The target is an HTH cro/C1-type domain-containing protein.

Target sequence: MYPRIRDLREDADLTQSQMAHVLNVSQTTYSRYESGALDIPSAALIALAKFHHTSVDYLLGLTSNPAPYEP

Starting minibinder: PTLFERLAEAALQEAMAFMFGYIQKNPDDPGLDDKAYAKGDGLMAAFAARHPNMSPEDKKTVIRAQSRLDDFIDEAVKRARQ

Computed backbone of the complex, before any changes:
């Protein structure tokens, strides 16, 4: 269960179908990522962090700071 | 809730009822998940089309209702295949 991933998608006015296209996965796969029924691969987490301009740590609830990490 | 929120909730409940019947009729279709999501998207898109002057807040209401419909579809497909 990853409530920040759903919140960011909804705040961007995107459906699960649209977000699945961004990640190049089926909506079935994306729905399972969001619910926690399927582990999110690291490549998908990185893509989500880049798309939403945030960090993987923020997506997973490990920090309250939504800002992306700078190199 | 606002008037639009009540309308969106009614549309969601109607879509859930339709999707339940749709899913129950096709339990052996190997493409059921993706077809059901597409049908659900169409129902919510038809609702949105009937409300062409949605505010930004109204659009959020619709997208959240869409998320709830997607969750319902996922569960209904899982149960139909049990």

All structures and binding outcomes here are computed predictions, not measurements.

## Design 1: S67D

Binder S67, on helix 3, hydrogen bonds to the target's R9 and E10. Compared with the starting sequence, our working design, S67D is predicted to reduce affinity sharply. No reliable binding mode emerges. Aspartate is larger than serine and brings negative charge toward E10, and either could be the problem.

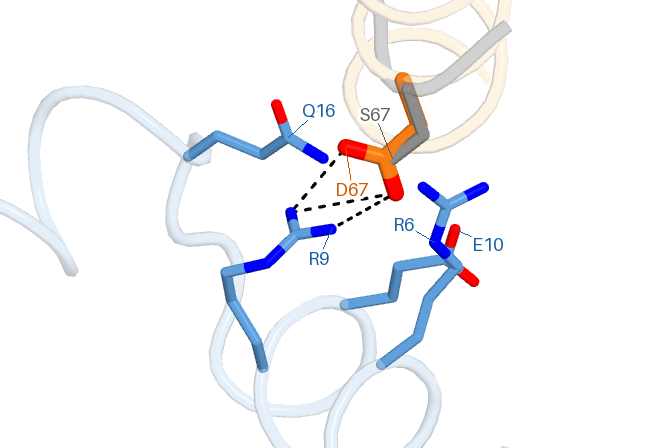
S67D with target R6, R9, E10 and Q16 (old side chain gray, new one orange, target residues blue). Throughout, dashed lines are the polar contacts of just the one model drawn; the text goes by what most predictions agree on, which may be fewer bonds.

## Design 2: D70E

Binder D70, a turn further along, rests against target Q16 and hydrogen bonds to Q27. Swapping in glutamate is expected to leave a much weaker binder, with no dependable placement on the target. The charge is unchanged, so the extra methylene probably pushes the carboxylate out of position.

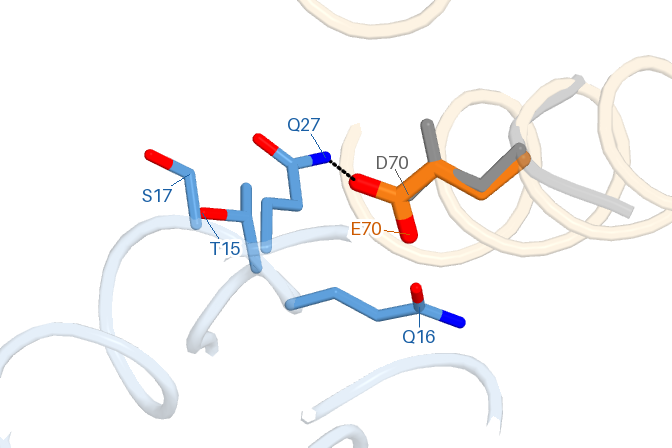
D70E beside target T15, Q16, S17 and Q27.

## Design 3: D71Q

D71, also on the binder's helix 3, forms a salt bridge with target R6. With glutamine in place, modelled binding is far worse and the complex is uncertain. A neutral amide can hydrogen bond, but likely cannot replace the charge attraction to arginine.

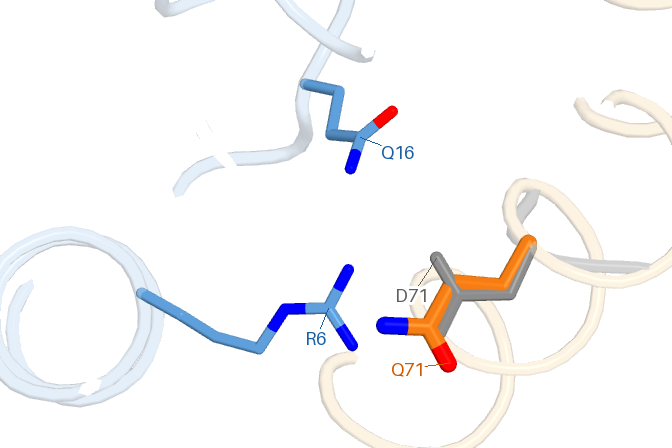
D71Q overlaid on the working design's pose, with target R6 and Q16.

## Design 4: Y37I

On helix 2, binder Y37 packs against target Q27 and T28 and hydrogen bonds to S31. Y37I greatly weakens predicted affinity. Isoleucine keeps only the Q27 contact, presumably because it is shorter and has no polar tip. Binder D41 gains a hydrogen bond to target S17, but D33 loses its contact with T28, and D70 its bond to Q27.

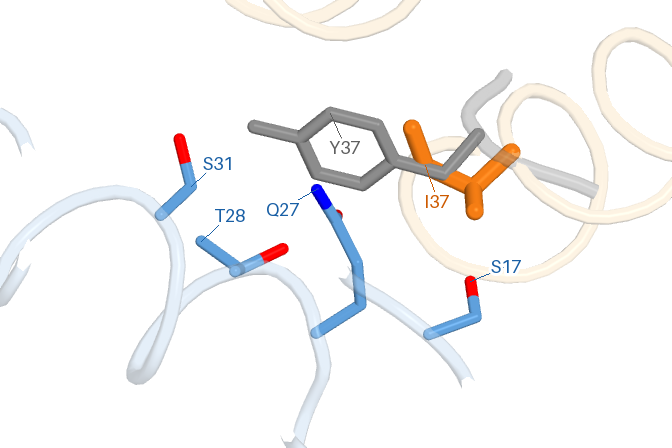
Y37I among target S17, Q27, T28 and S31.

## Design 5: K60N

Binder K60, on helix 3, lies against target D11 and D13, hydrogen bonding to the D11 backbone and forming a salt bridge with D13. For K60N, computed binding is severely diminished, and no convincing complex forms. Asparagine probably lacks both the reach and the positive charge this acidic patch calls for.

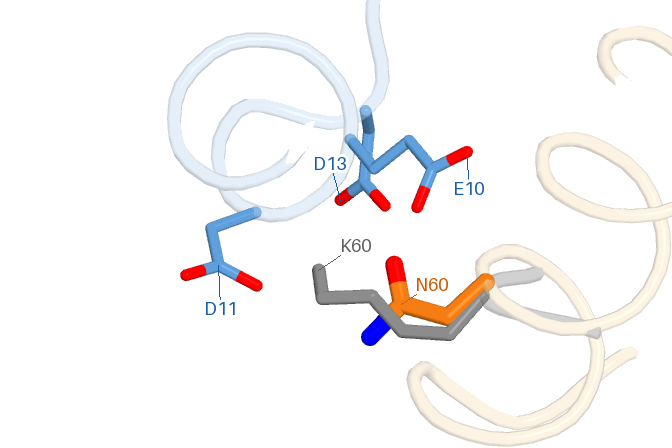
K60N overlaid on the working design's pose, with target E10, D11 and D13.

## Design 6: D33P

Binder D33 sits in helix 2 against target T28. D33P is predicted to lower affinity drastically relative to the working design. The binder's placement becomes unreliable. Proline removes the carboxylate and also constrains the backbone, which may disturb this part of the helix.

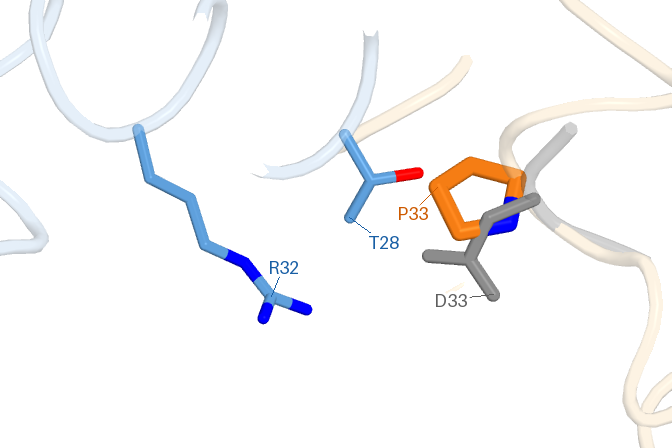
D33P overlaid on the working design's pose, with target T28 and R32.

## Design 7: I63H

From helix 3, binder I63 nestles against target E10, D13, L14 and T15. Histidine here should make a much weaker binder, according to the prediction, which finds no trustworthy arrangement. A flat, polar ring is likely a poor substitute for a branched aliphatic side chain in this spot.

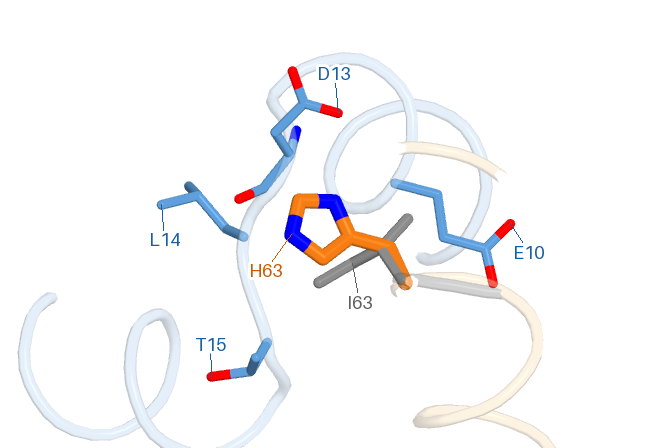
I63H overlaid on the working design's pose, with target E10, D13, L14 and T15.

## Design 8: Y37D

This design puts aspartate in place of the binder tyrosine that spans target Q27, T28 and S31. Modelled binding is worse, though the drop is smaller than with isoleucine. D37 touches Q27 and hydrogen bonds to T28, while binder D74 picks up a hydrogen bond to S31. These polar contacts may partly offset losing the ring.

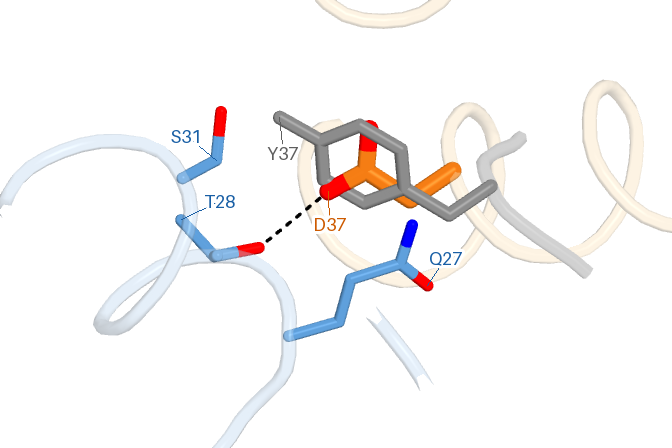
Y37D beside target Q27, T28 and S31.

## Design 9: S67L

Leucine now replaces the binder serine that bonds to target R9 and E10. The mutation cuts predicted affinity heavily and leaves no well-defined complex. Leucine's side chain cannot hydrogen bond, and since acidic and nonpolar replacements both suffer, space may be tight too.

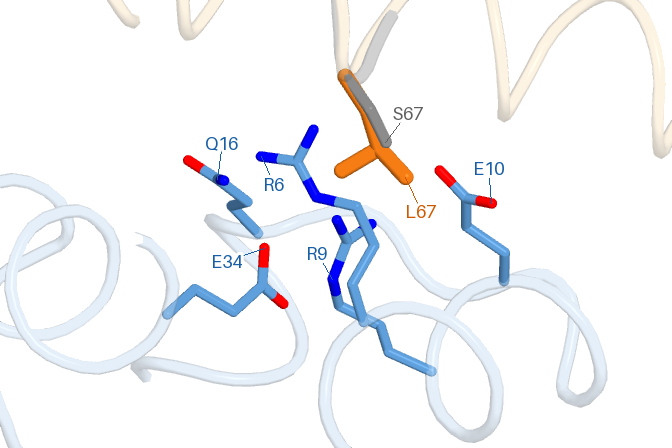
S67L overlaid on the working design's pose, with target R6, R9, E10, Q16 and E34.

## Design 10: K60R

Here arginine replaces the binder lysine that meets target D11 and D13. Computed binding is roughly preserved, and the working design keeps lysine. R60 forms salt bridges with both aspartates, and lies against E10 and D11 while hydrogen bonding to their backbones. Alongside K60N, this suggests that a long, positive side chain is what counts, and that extra contacts need not add anything.

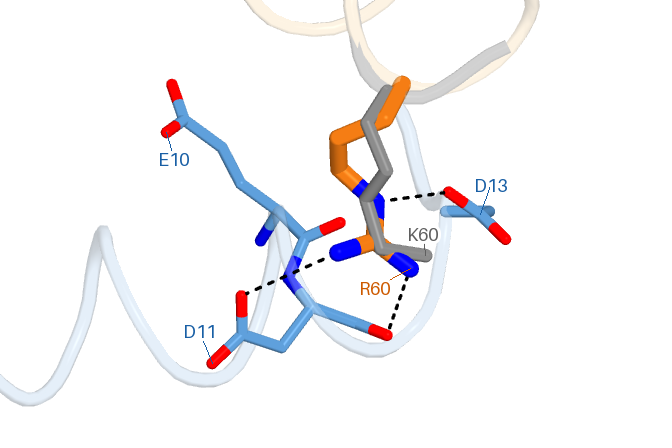
K60R beside target E10, D11 and D13.

## Design 11: D33A

D33A trims the binder side chain resting on target T28 to a methyl group. It is predicted to reduce affinity, though less than proline does. Alanine only grazes T28. Because alanine suits helices well, the loss suggests that the aspartate side chain itself contributes.

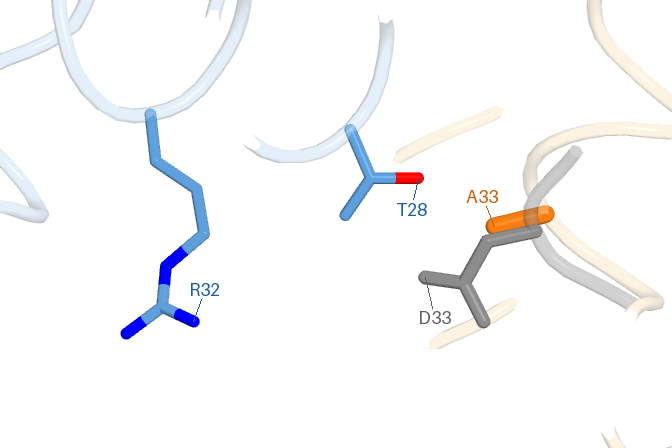
D33A near target T28 and R32.

## Design 12: S67Y

Tyrosine takes the place of binder S67, the partner of target R9 and E10. The expected result is a far weaker binder, without a credible docked position. Tyrosine does have a hydroxyl, but at the end of a large ring, probably too far out to reproduce serine's bonds.

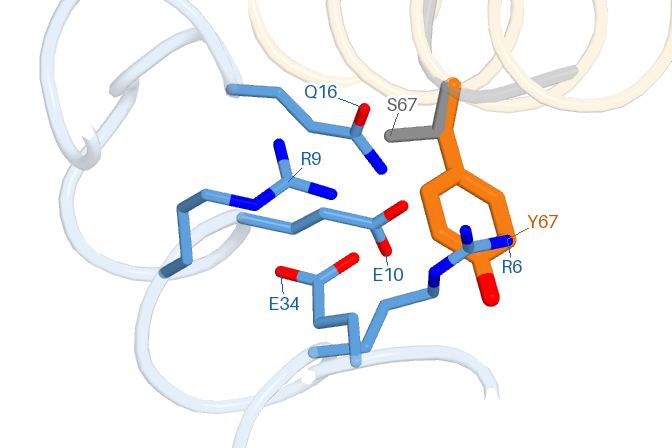
S67Y overlaid on the working design's pose, with target R6, R9, E10, Q16 and E34.

## Design 13: I63F

I63F puts phenylalanine where the binder's isoleucine contacts target E10, D13, L14 and T15. With it, the binder is modelled as binding far worse, and its position is unresolved. Both a polar and a nonpolar ring have now lost out, so shape seems to matter beyond hydrophobicity.

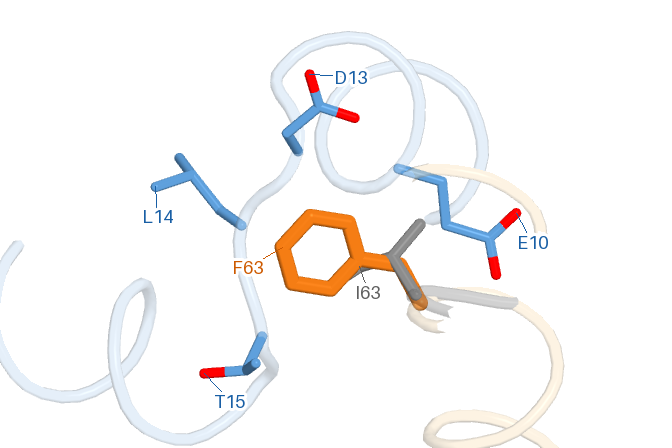
I63F overlaid on the working design's pose, with target E10, D13, L14 and T15.

## Design 14: R64L

Binder R64, on helix 3, makes a salt bridge with target E10. R64L strongly weakens predicted affinity, and no persuasive binding mode remains. Leucine presumably leaves this acidic surface short of a positive partner.

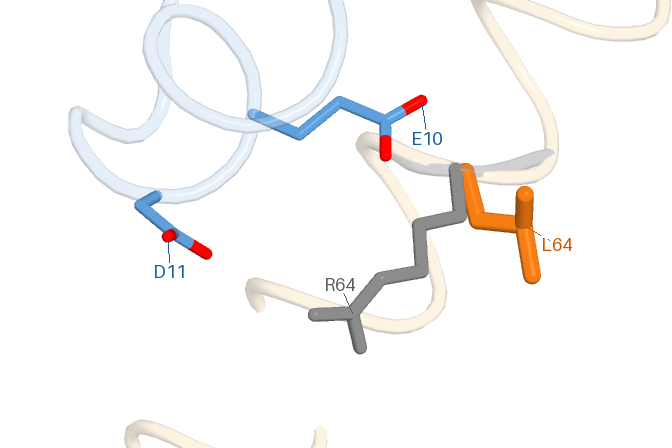
R64L overlaid on the working design's pose, with target E10 and D11.

## Design 15: D34N

Binder D34, on helix 2, hydrogen bonds to target T28. For D34N, computed binding is diminished. Asparagine hardly reaches T28, binder D33 takes over that hydrogen bond, and D70 loses its bond to target Q27. The two residues are similar in size, so the carboxylate is probably the better acceptor here.

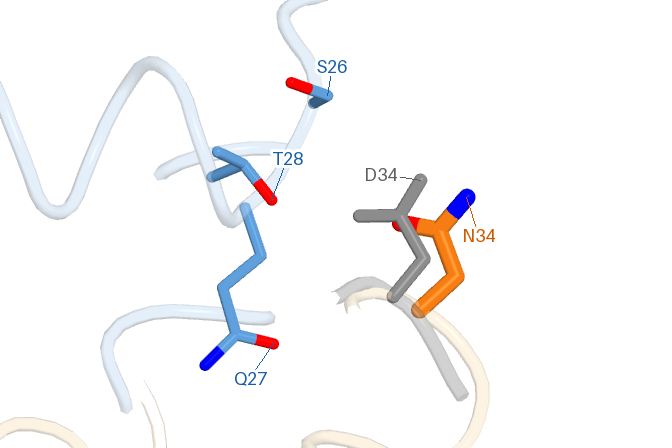
D34N beside target S26, Q27 and T28.

## Design 16: D71A

D71A removes the binder carboxylate paired with target R6. Affinity is predicted to fall steeply, again with no reliable complex. Neither alanine nor glutamine stands in for aspartate, which points to the negative charge as the important feature.

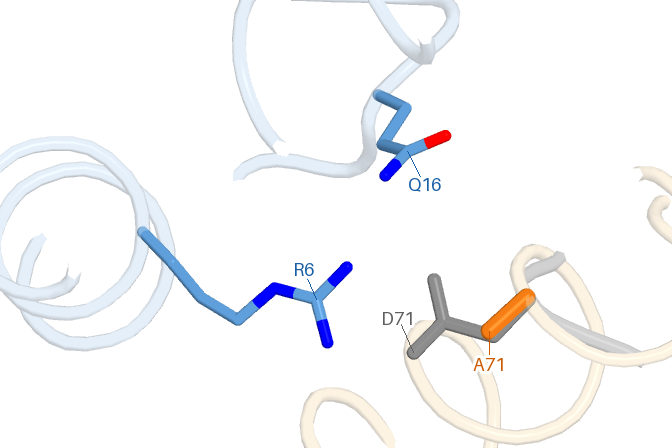
D71A overlaid on the working design's pose, with target R6 and Q16.

## Design 17: D74M

Binder D74, on helix 3, makes no consistent contact with the target. Swapping in methionine is expected to give a stronger binder, and this becomes the working design. M74 packs against target S35, and binder Y37 now packs against S31 as well. The long, flexible side chain likely extends the contact surface while leaving the existing polar pairs intact.

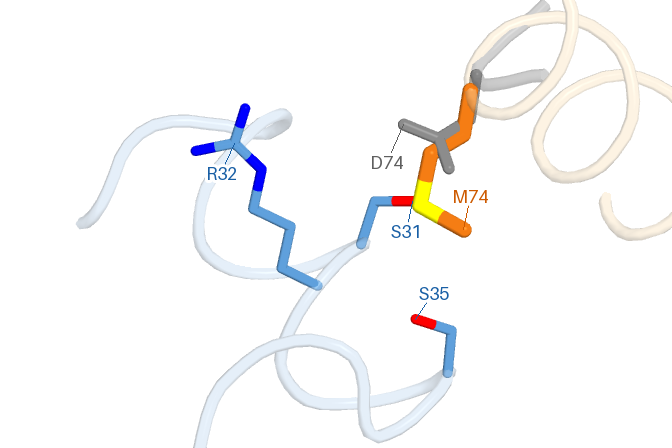
D74M beside target S31, R32 and S35.

## Design 18: S67D

With M74 present, aspartate again replaces the serine bonded to target R9 and E10. Modelled binding is far worse than the working design's, so serine stays.

This time the contacts can be read. D67 forms a salt bridge with R9 but presses against the like-charged E10. Binder K60 gains a hydrogen bond to the E10 backbone and stops packing on D11. Repulsion and crowding probably outweigh the new bridge, in keeping with the other large losses at this position.

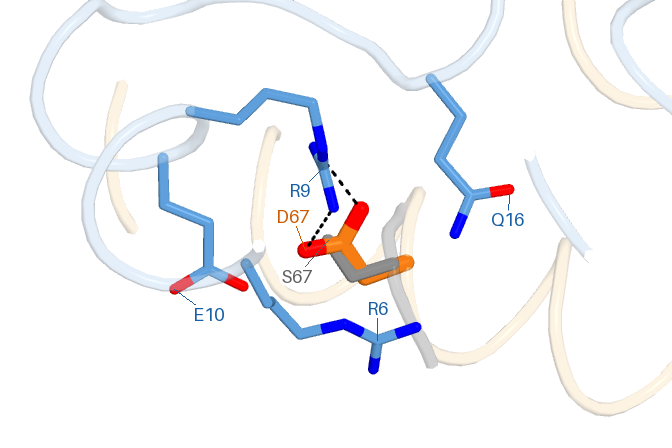
S67D with target R6, R9, E10 and Q16.

## Design 19: D41N

Binder D41, on helix 2, only brushes target S17 and Q27. Added to the M74 working design, D41N improves predicted affinity and is kept. N41 hydrogen bonds to Q27. An amide can donate as well as accept hydrogen bonds, which may suit a glutamine already engaged by the binder's D70.

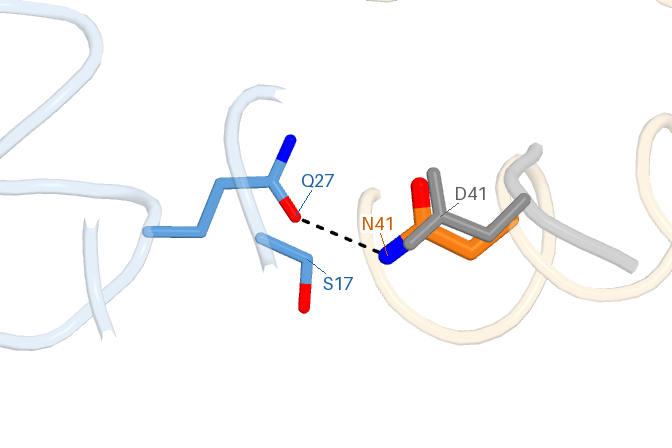
D41N beside target S17 and Q27.

## What the predictions favor

The best design overall is D41N/D74M, with a confidently modelled interface and far better predicted binding than the start.

Final sequence: PTLFERLAEAALQEAMAFMFGYIQKNPDDPGLDDKAYAKGNGLMAAFAARHPNMSPEDKKTVIRAQSRLDDFIMEAVKRARQ

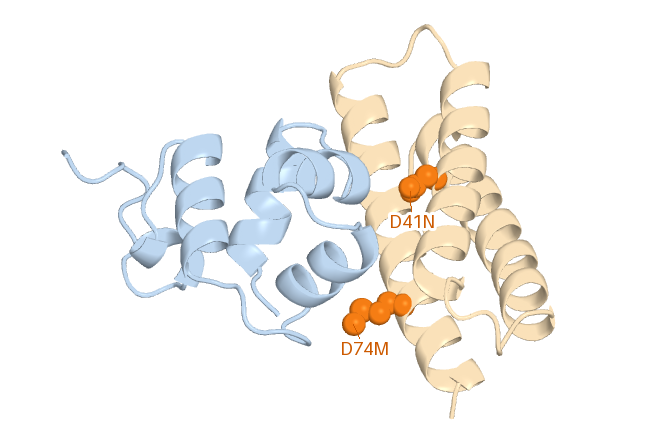
The final complex, with the target pale blue, the binder pale orange and the mutated side chains as orange spheres.

On the binder's helix 3, the predictions favor matched charges and a close fit. Position 60 needs lysine or arginine for target D11 and D13, and position 71 aspartate for R6. Arginine is preferred over leucine at 64, although its bridge to E10 is not among the final contacts. Keep a small serine at 67 for R9 and E10, isoleucine at 63 against L14 and its neighbours, and the short aspartate at 70 for Q16 and Q27. Methionine at 74 adds packing on S35. Binder Q66 touches T15 but is untested.

On helix 2, they favor tyrosine at 37 across target Q27, T28 and S31, and asparagine at 41 for Q27. Aspartates at 33 and 34 hold T28, and in the final design D33 also forms a salt bridge with target R32.

Avoid neutralizing the charged positions, putting rings at 63, adding bulk or negative charge at 67, lengthening 70, shrinking 37, or placing proline at 33. Both predicted gains come from positions that previously made little contact, so the favored approach is to preserve the established contacts and build on the underused side chains beside them.